Mutations in a minibinder against Aeromonadales thioredoxin

The target was thiol reductase thioredoxin from Aeromonadales: MLSVTGQSQLDILLAGHPAVLVLYGGRHCGVCQAFKPRLQQLLAGQFPQVLACYADCQADSASLCAQQGVMALPVVQLWFEGKRFAEFFRVFSLSDIQQALERPYAFLFNKQ

The starting design was a 63-residue minibinder: SSEVRRIVREGIGIADPETVLNMIKMYIELYRRETDPDERADLRADIIALIKYRIEMLKRMAQ

All structures and outcomes here were computed, so better and worse refer to predicted interfaces, not measured affinities.

The first variant, N22D in the binder's second helix, scored far below the starting design. N22 had rested against target K83 and hydrogen bonded to the backbone of target R84, and with aspartate the model could not place the binder reliably. Asparagine's amide can donate a hydrogen bond and a carboxylate cannot, which may explain the cost of so small a change.

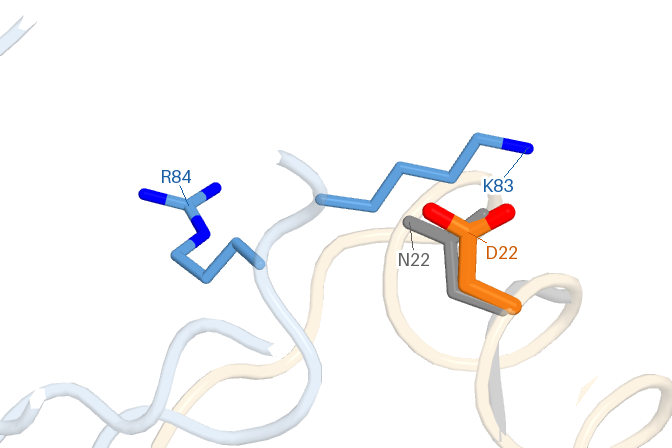
N22D laid onto the earlier pose, with the old side chain in gray, the new one in orange and target K83 and R84 in blue. Throughout, dashed lines are the polar contacts of just the one model drawn; the text counts only contacts that most of the models share.

E29R, further along that helix, scored far above the start and was carried forward. The glutamate had only leaned on target F107, whereas arginine kept that contact and added a salt bridge to target E81. Offering a positive charge to this acidic loop residue was the likely source of the gain.

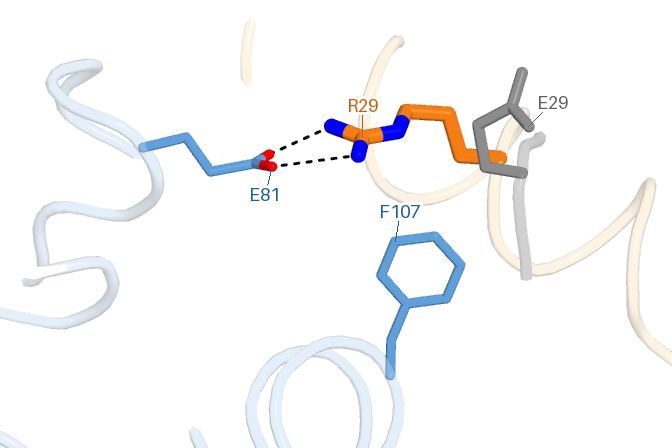
E29R with target E81 and F107.

Changing the same position again, R29Y came out far behind the best design so far. Tyrosine still touched target F107, but the salt bridge to E81 was gone, and binder M26 lost its contacts with target F80 and P104. An aromatic ring beside F107 was apparently no substitute for the charge pair.

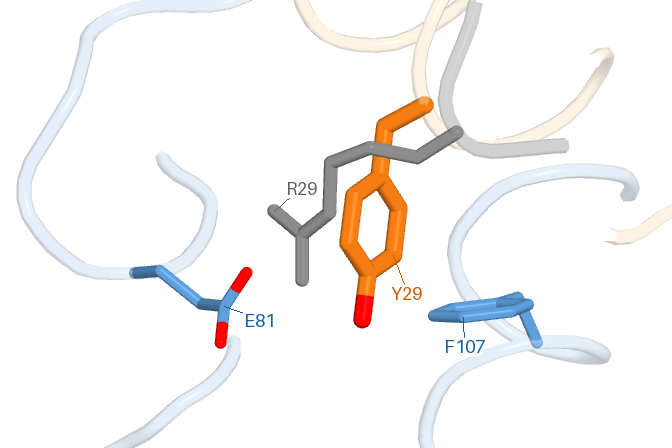
R29Y with target E81 and F107.

Combining N22W with R29Y was predicted to destabilize the complex. Tryptophan gave up the hydrogen bond to the target's R84 backbone and spread over F80, E81, K83, F85 and F107, while binder Y29 again lacked the salt bridge. The binder shifted, and its D16 and T19 lost their polar links to target R84. The drop was smaller than with R29Y alone, so the tryptophan's broad contact may have offered partial compensation.

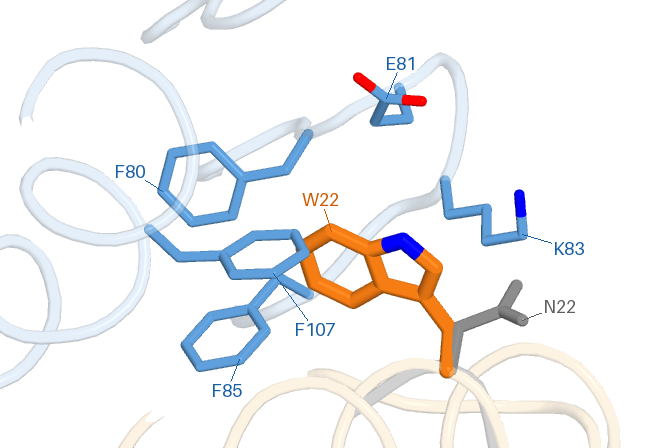
N22W with target F80, E81, K83, F85 and F107, the old binder laid onto the new pose.

A variant with M23F in the second helix and D46W in the third was far less likely to bind, by the model. M23 had sat against target F85 and D46 had paired with target R103, but no dependable arrangement emerged for the mutant. Added bulk, the lost charge or both could have been responsible.

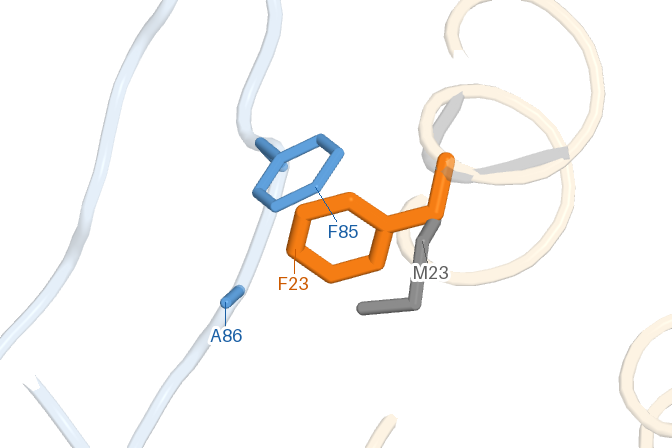
M23F laid onto the earlier pose, beside target F85 and A86.

E3D in the first helix, together with L30E in the second, scored below the best design so far. In that design, binder E3 touched target Q99 and formed a salt bridge with R103, while the shorter aspartate held no lasting contact. Binder L30 had lain against target R103 and F107, and glutamate kept only F107. A charge may have been unwelcome beside that ring, though neither mutation was tested alone.

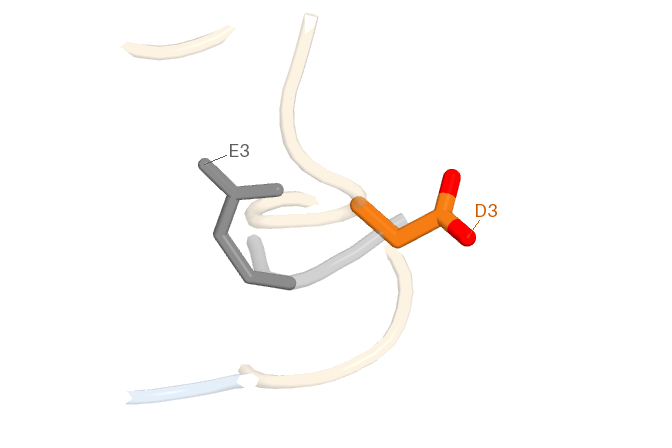
E3D, with the old binder laid onto the new pose and no target residue near enough to draw.

N22W paired with R29H came out behind in the prediction. Tryptophan again covered the target patch around F80 and F85, this time also hydrogen bonding to E81. Histidine touched target F107 without replacing arginine's salt bridge. As in the other W22 variant, the binder moved and its D16 and T19 lost their polar bonds to target R84, suggesting that the large ring was accommodated at the expense of neighboring contacts.

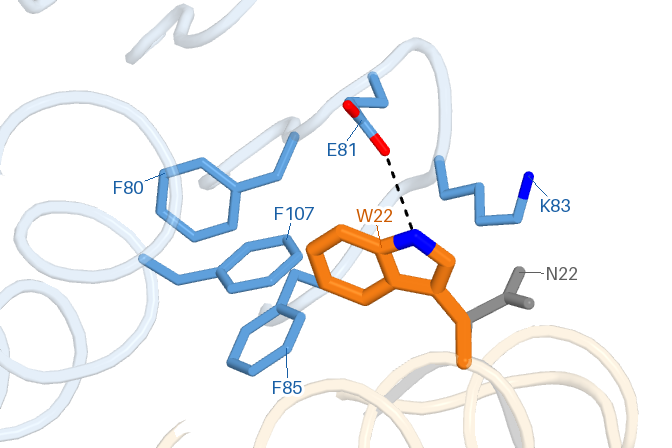
N22W from the variant with R29H, shown with target F80, E81, K83, F85 and F107 and the old binder laid onto the new pose.

E3A was predicted to stabilize the complex, and it joined E29R in the best design so far. Alanine kept the contact with target Q99 and gave up the salt bridge to R103, so the contacts alone did not explain the gain. Alanine favors helices, and the bridge may have been dispensable because acidic residues on the binder's third helix also paired with that arginine.

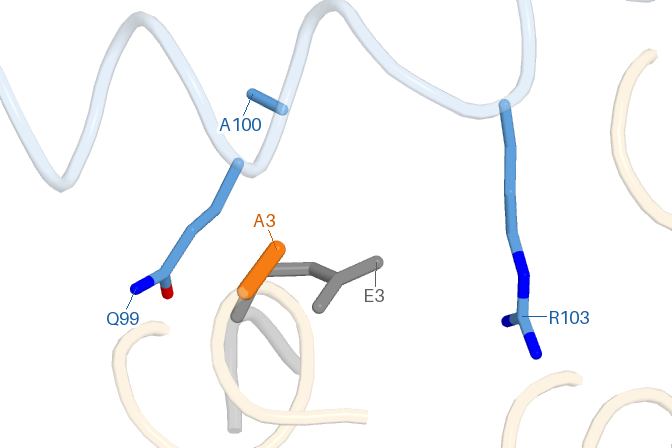
E3A with target Q99, A100 and R103.

With T19F, near the start of the second helix, the design scored far below the best so far. Threonine had hydrogen bonded to target R84 and fitted against the strand from R84 to A86, while phenylalanine touched only R84. The binder's adjoining loop suffered too, as D16 lost its salt bridge to target R84 and binder I14 lost its backbone hydrogen bond to target E87.

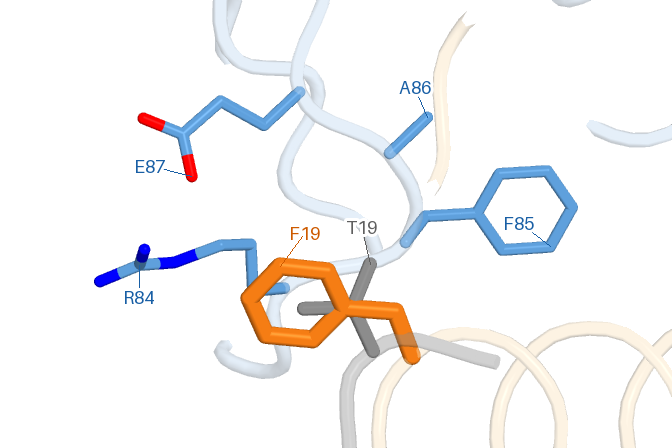
T19F with target R84, F85, A86 and E87.

T19W came out far behind as well. Tryptophan reached target R84, F85 and E87, but threonine's hydrogen bond and the same loop interactions disappeared. Taken together, the aromatic substitutions suggested that a small polar residue here let the binder's loop lie close to the target strand, and that a large ring interfered.

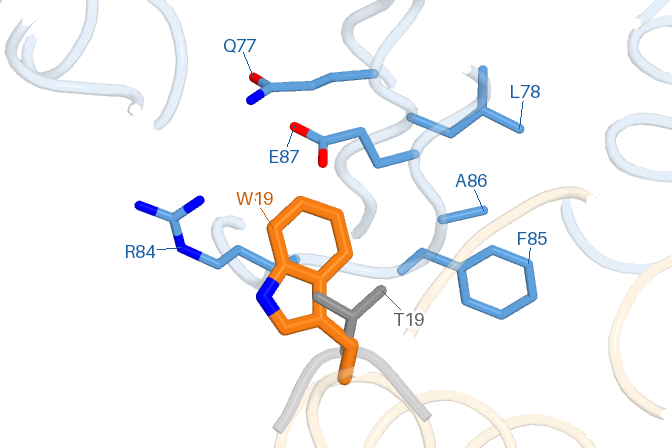
T19W with target Q77, L78 and the strand from R84 to E87.

The combination of D16E in the loop and M23W in the second helix was less likely to bind, by the model. Tryptophan kept methionine's contact with target F85, hydrogen bonded to its backbone and reached A100. However, the longer glutamate only grazed target R84, where aspartate had made a salt bridge, and binder T19 also lost hold of that arginine. The losses seemed to outweigh the gains, though either mutation could have caused them.

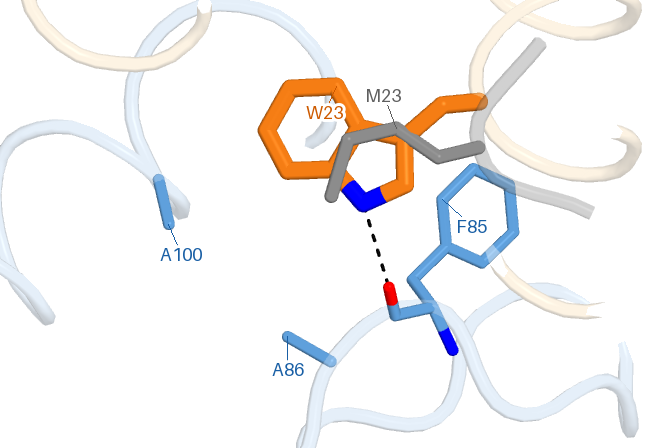
M23W with target F85, A86 and A100.

A15P with R33A scored about level with the best design so far, and neither was kept. In the loop, proline lost alanine's contact with target E87, and the neighboring binder I14 lost its backbone bond to that residue. In the second helix, A33 still touched target F107 but lacked arginine's hydrogen bond to its backbone. These interactions appeared to matter little, unless the mutations had offsetting effects.

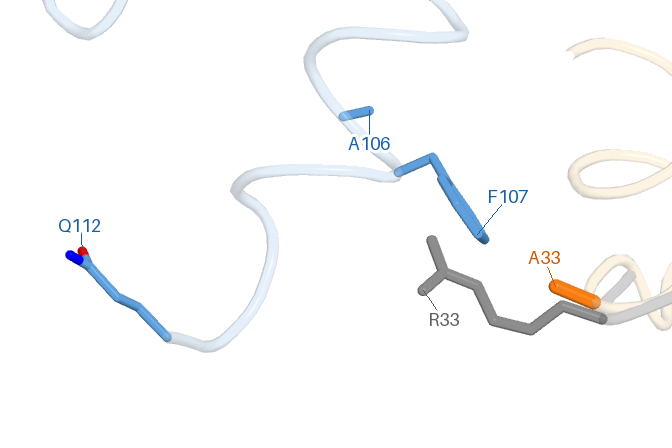
R33A with target A106, F107 and Q112.

D46E left the prediction essentially unchanged and was not adopted. Glutamate preserved the salt bridge to target R103, and binder A3 picked up a contact with target A100. The flexible arginine could presumably meet an acid of either length.

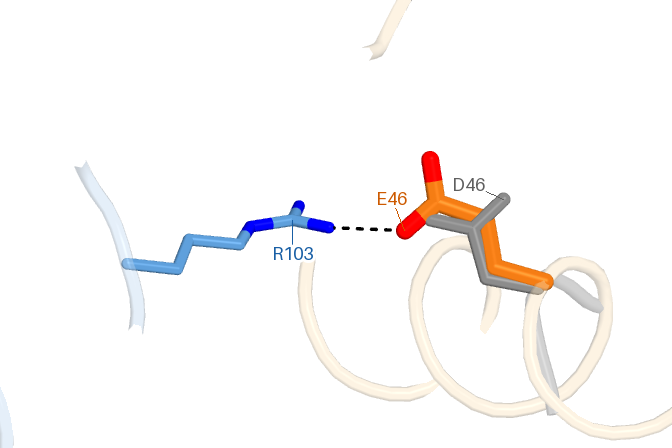
D46E with target R103.

S2D, at the binder's N-terminal end, also made no real difference to the prediction, so serine stayed. Both side chains merely brushed target Q99, which probably left the new charge with little to act on.

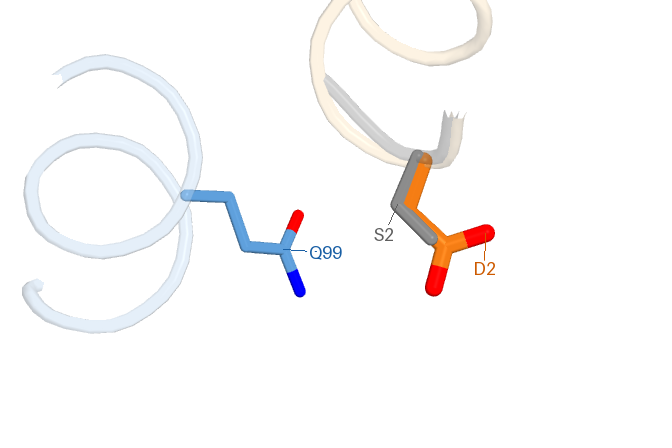
S2D with target Q99.

I7F and A15S together came out ahead in the prediction, and both were carried forward. In the first helix, I7 had made no consistent contact, whereas phenylalanine reached D96 and A100 on the target's helix. In the loop, serine stayed against target E87 and added a hydrogen bond to it. Binder R6 also gained a hydrogen bond to target Q99, while binder I14 lost its backbone bond to E87. Better filling of space and the new hydroxyl were both plausible contributors, but their effects could not be separated.

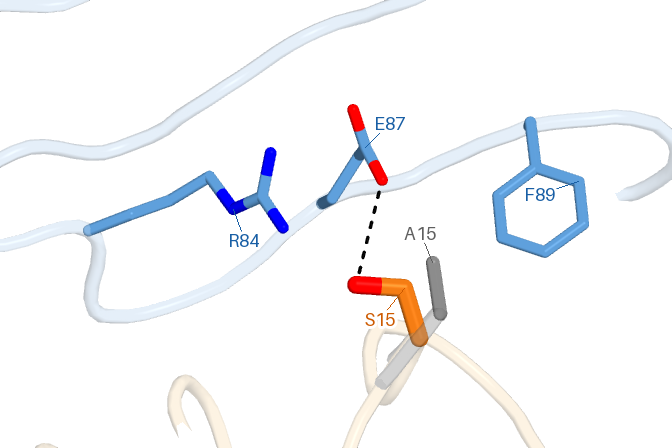
A15S with target R84, E87 and F89.

S15L scored below this updated design. Leucine touched target E87 and F89 but could not make serine's hydrogen bond, and binder T19 lost contact with target A86. A small polar group seemed to suit the target's glutamate better than a larger hydrophobic one.

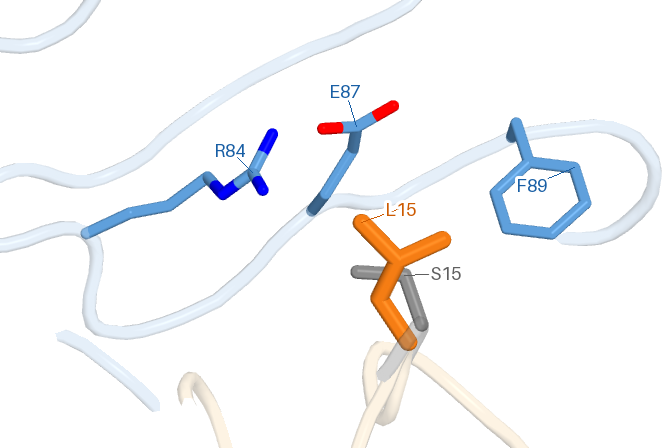
S15L with target R84, E87 and F89.

D16S plus D46R was predicted to destabilize the complex severely. Each aspartate had formed a salt bridge with a target arginine. Now serine scarcely reached R84, and the new arginine put a positive charge near R103. The binder's first helix also lost contacts with target D96 and Q99. Lost attraction and added repulsion were a reasonable explanation, although each mutation's share was unknown.

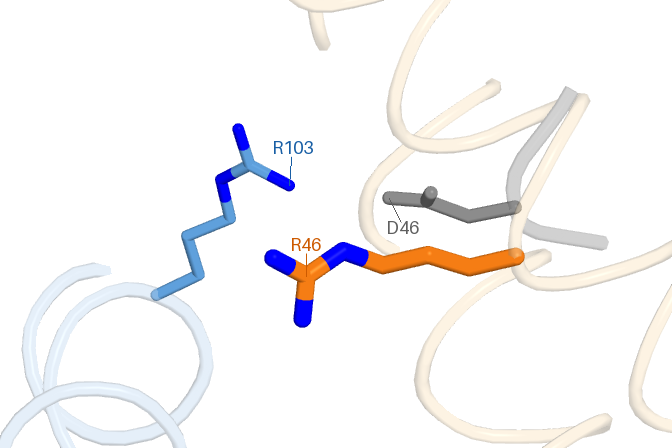
D46R with target R103.

The charge reversal R33E scored about the same as the best design so far and was not retained. Arginine had touched target F107 and K111 and hydrogen bonded to the F107 backbone, while glutamate simply rested against F107. As the earlier variant containing R33A had suggested, this position seemed tolerant.

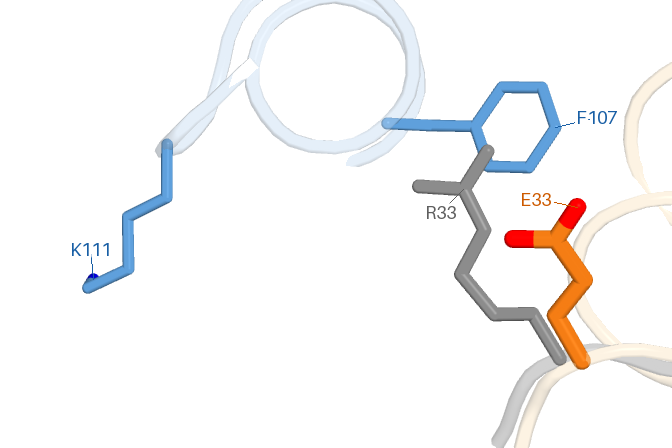
R33E with target F107 and K111.

M23P made binding less likely, by the model. Proline still touched target F85, but in the binder's loop S15 let go of target E87 and I12 lost contact with target D96. Proline lacks the backbone NH that a helix uses for hydrogen bonding, so it may have distorted the second helix enough to disturb the loop.

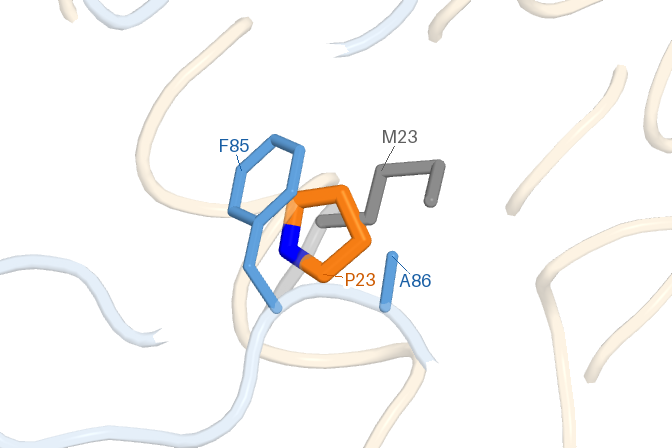
M23P with target F85 and A86.

The best design overall carried E3A, I7F, A15S and E29R, and it scored far above the start with a confidently predicted interface.

Its sequence was: SSAVRRFVREGIGISDPETVLNMIKMYIRLYRRETDPDERADLRADIIALIKYRIEMLKRMAQ

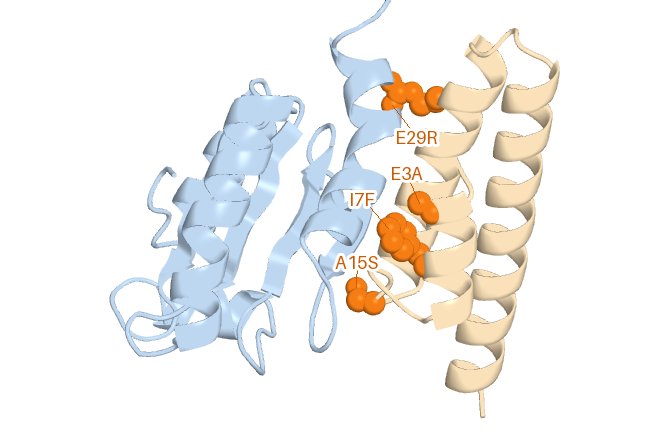
The whole final complex, with the target in pale blue, the binder in pale orange and the side chains that differ from the start as orange spheres.

Against this target, the predictions favored matched charges around a hydrophobic center. That center was the binder's M23, M26, Y27 and L30, which between them covered target F80, F85, P104 and F107. Beside it, the clearest preference was for arginine at binder position 29, facing target E81. Target R103 was met by the binder's acidic E39, D42 and D46, with either acid acceptable at 46, and target D96 was met by binder R6.

Along the target strand from K83 to E87, the predictions favored compact polar side chains on the binder: serine at 15, aspartate at 16, threonine at 19 and asparagine at 22, alongside a backbone hydrogen bond from G13. In the first helix they preferred alanine to glutamate at 3, and they favored phenylalanine at 7, though that was tested only together with serine at 15. Binder positions 2 and 33 tolerated the changes tried.

The binder substitutions to avoid, by the model, were aromatic rings at 19, aspartate at 22, tyrosine at 29, leucine at 15 and proline at 23. Paired mutations also argued, less directly, against bulky rings at 23, an acid at 30 and removing the acid at 46. Larger side chains often touched more of the target, but variants that gained such contact while losing the polar bonds to target R84 consistently came out behind in the prediction.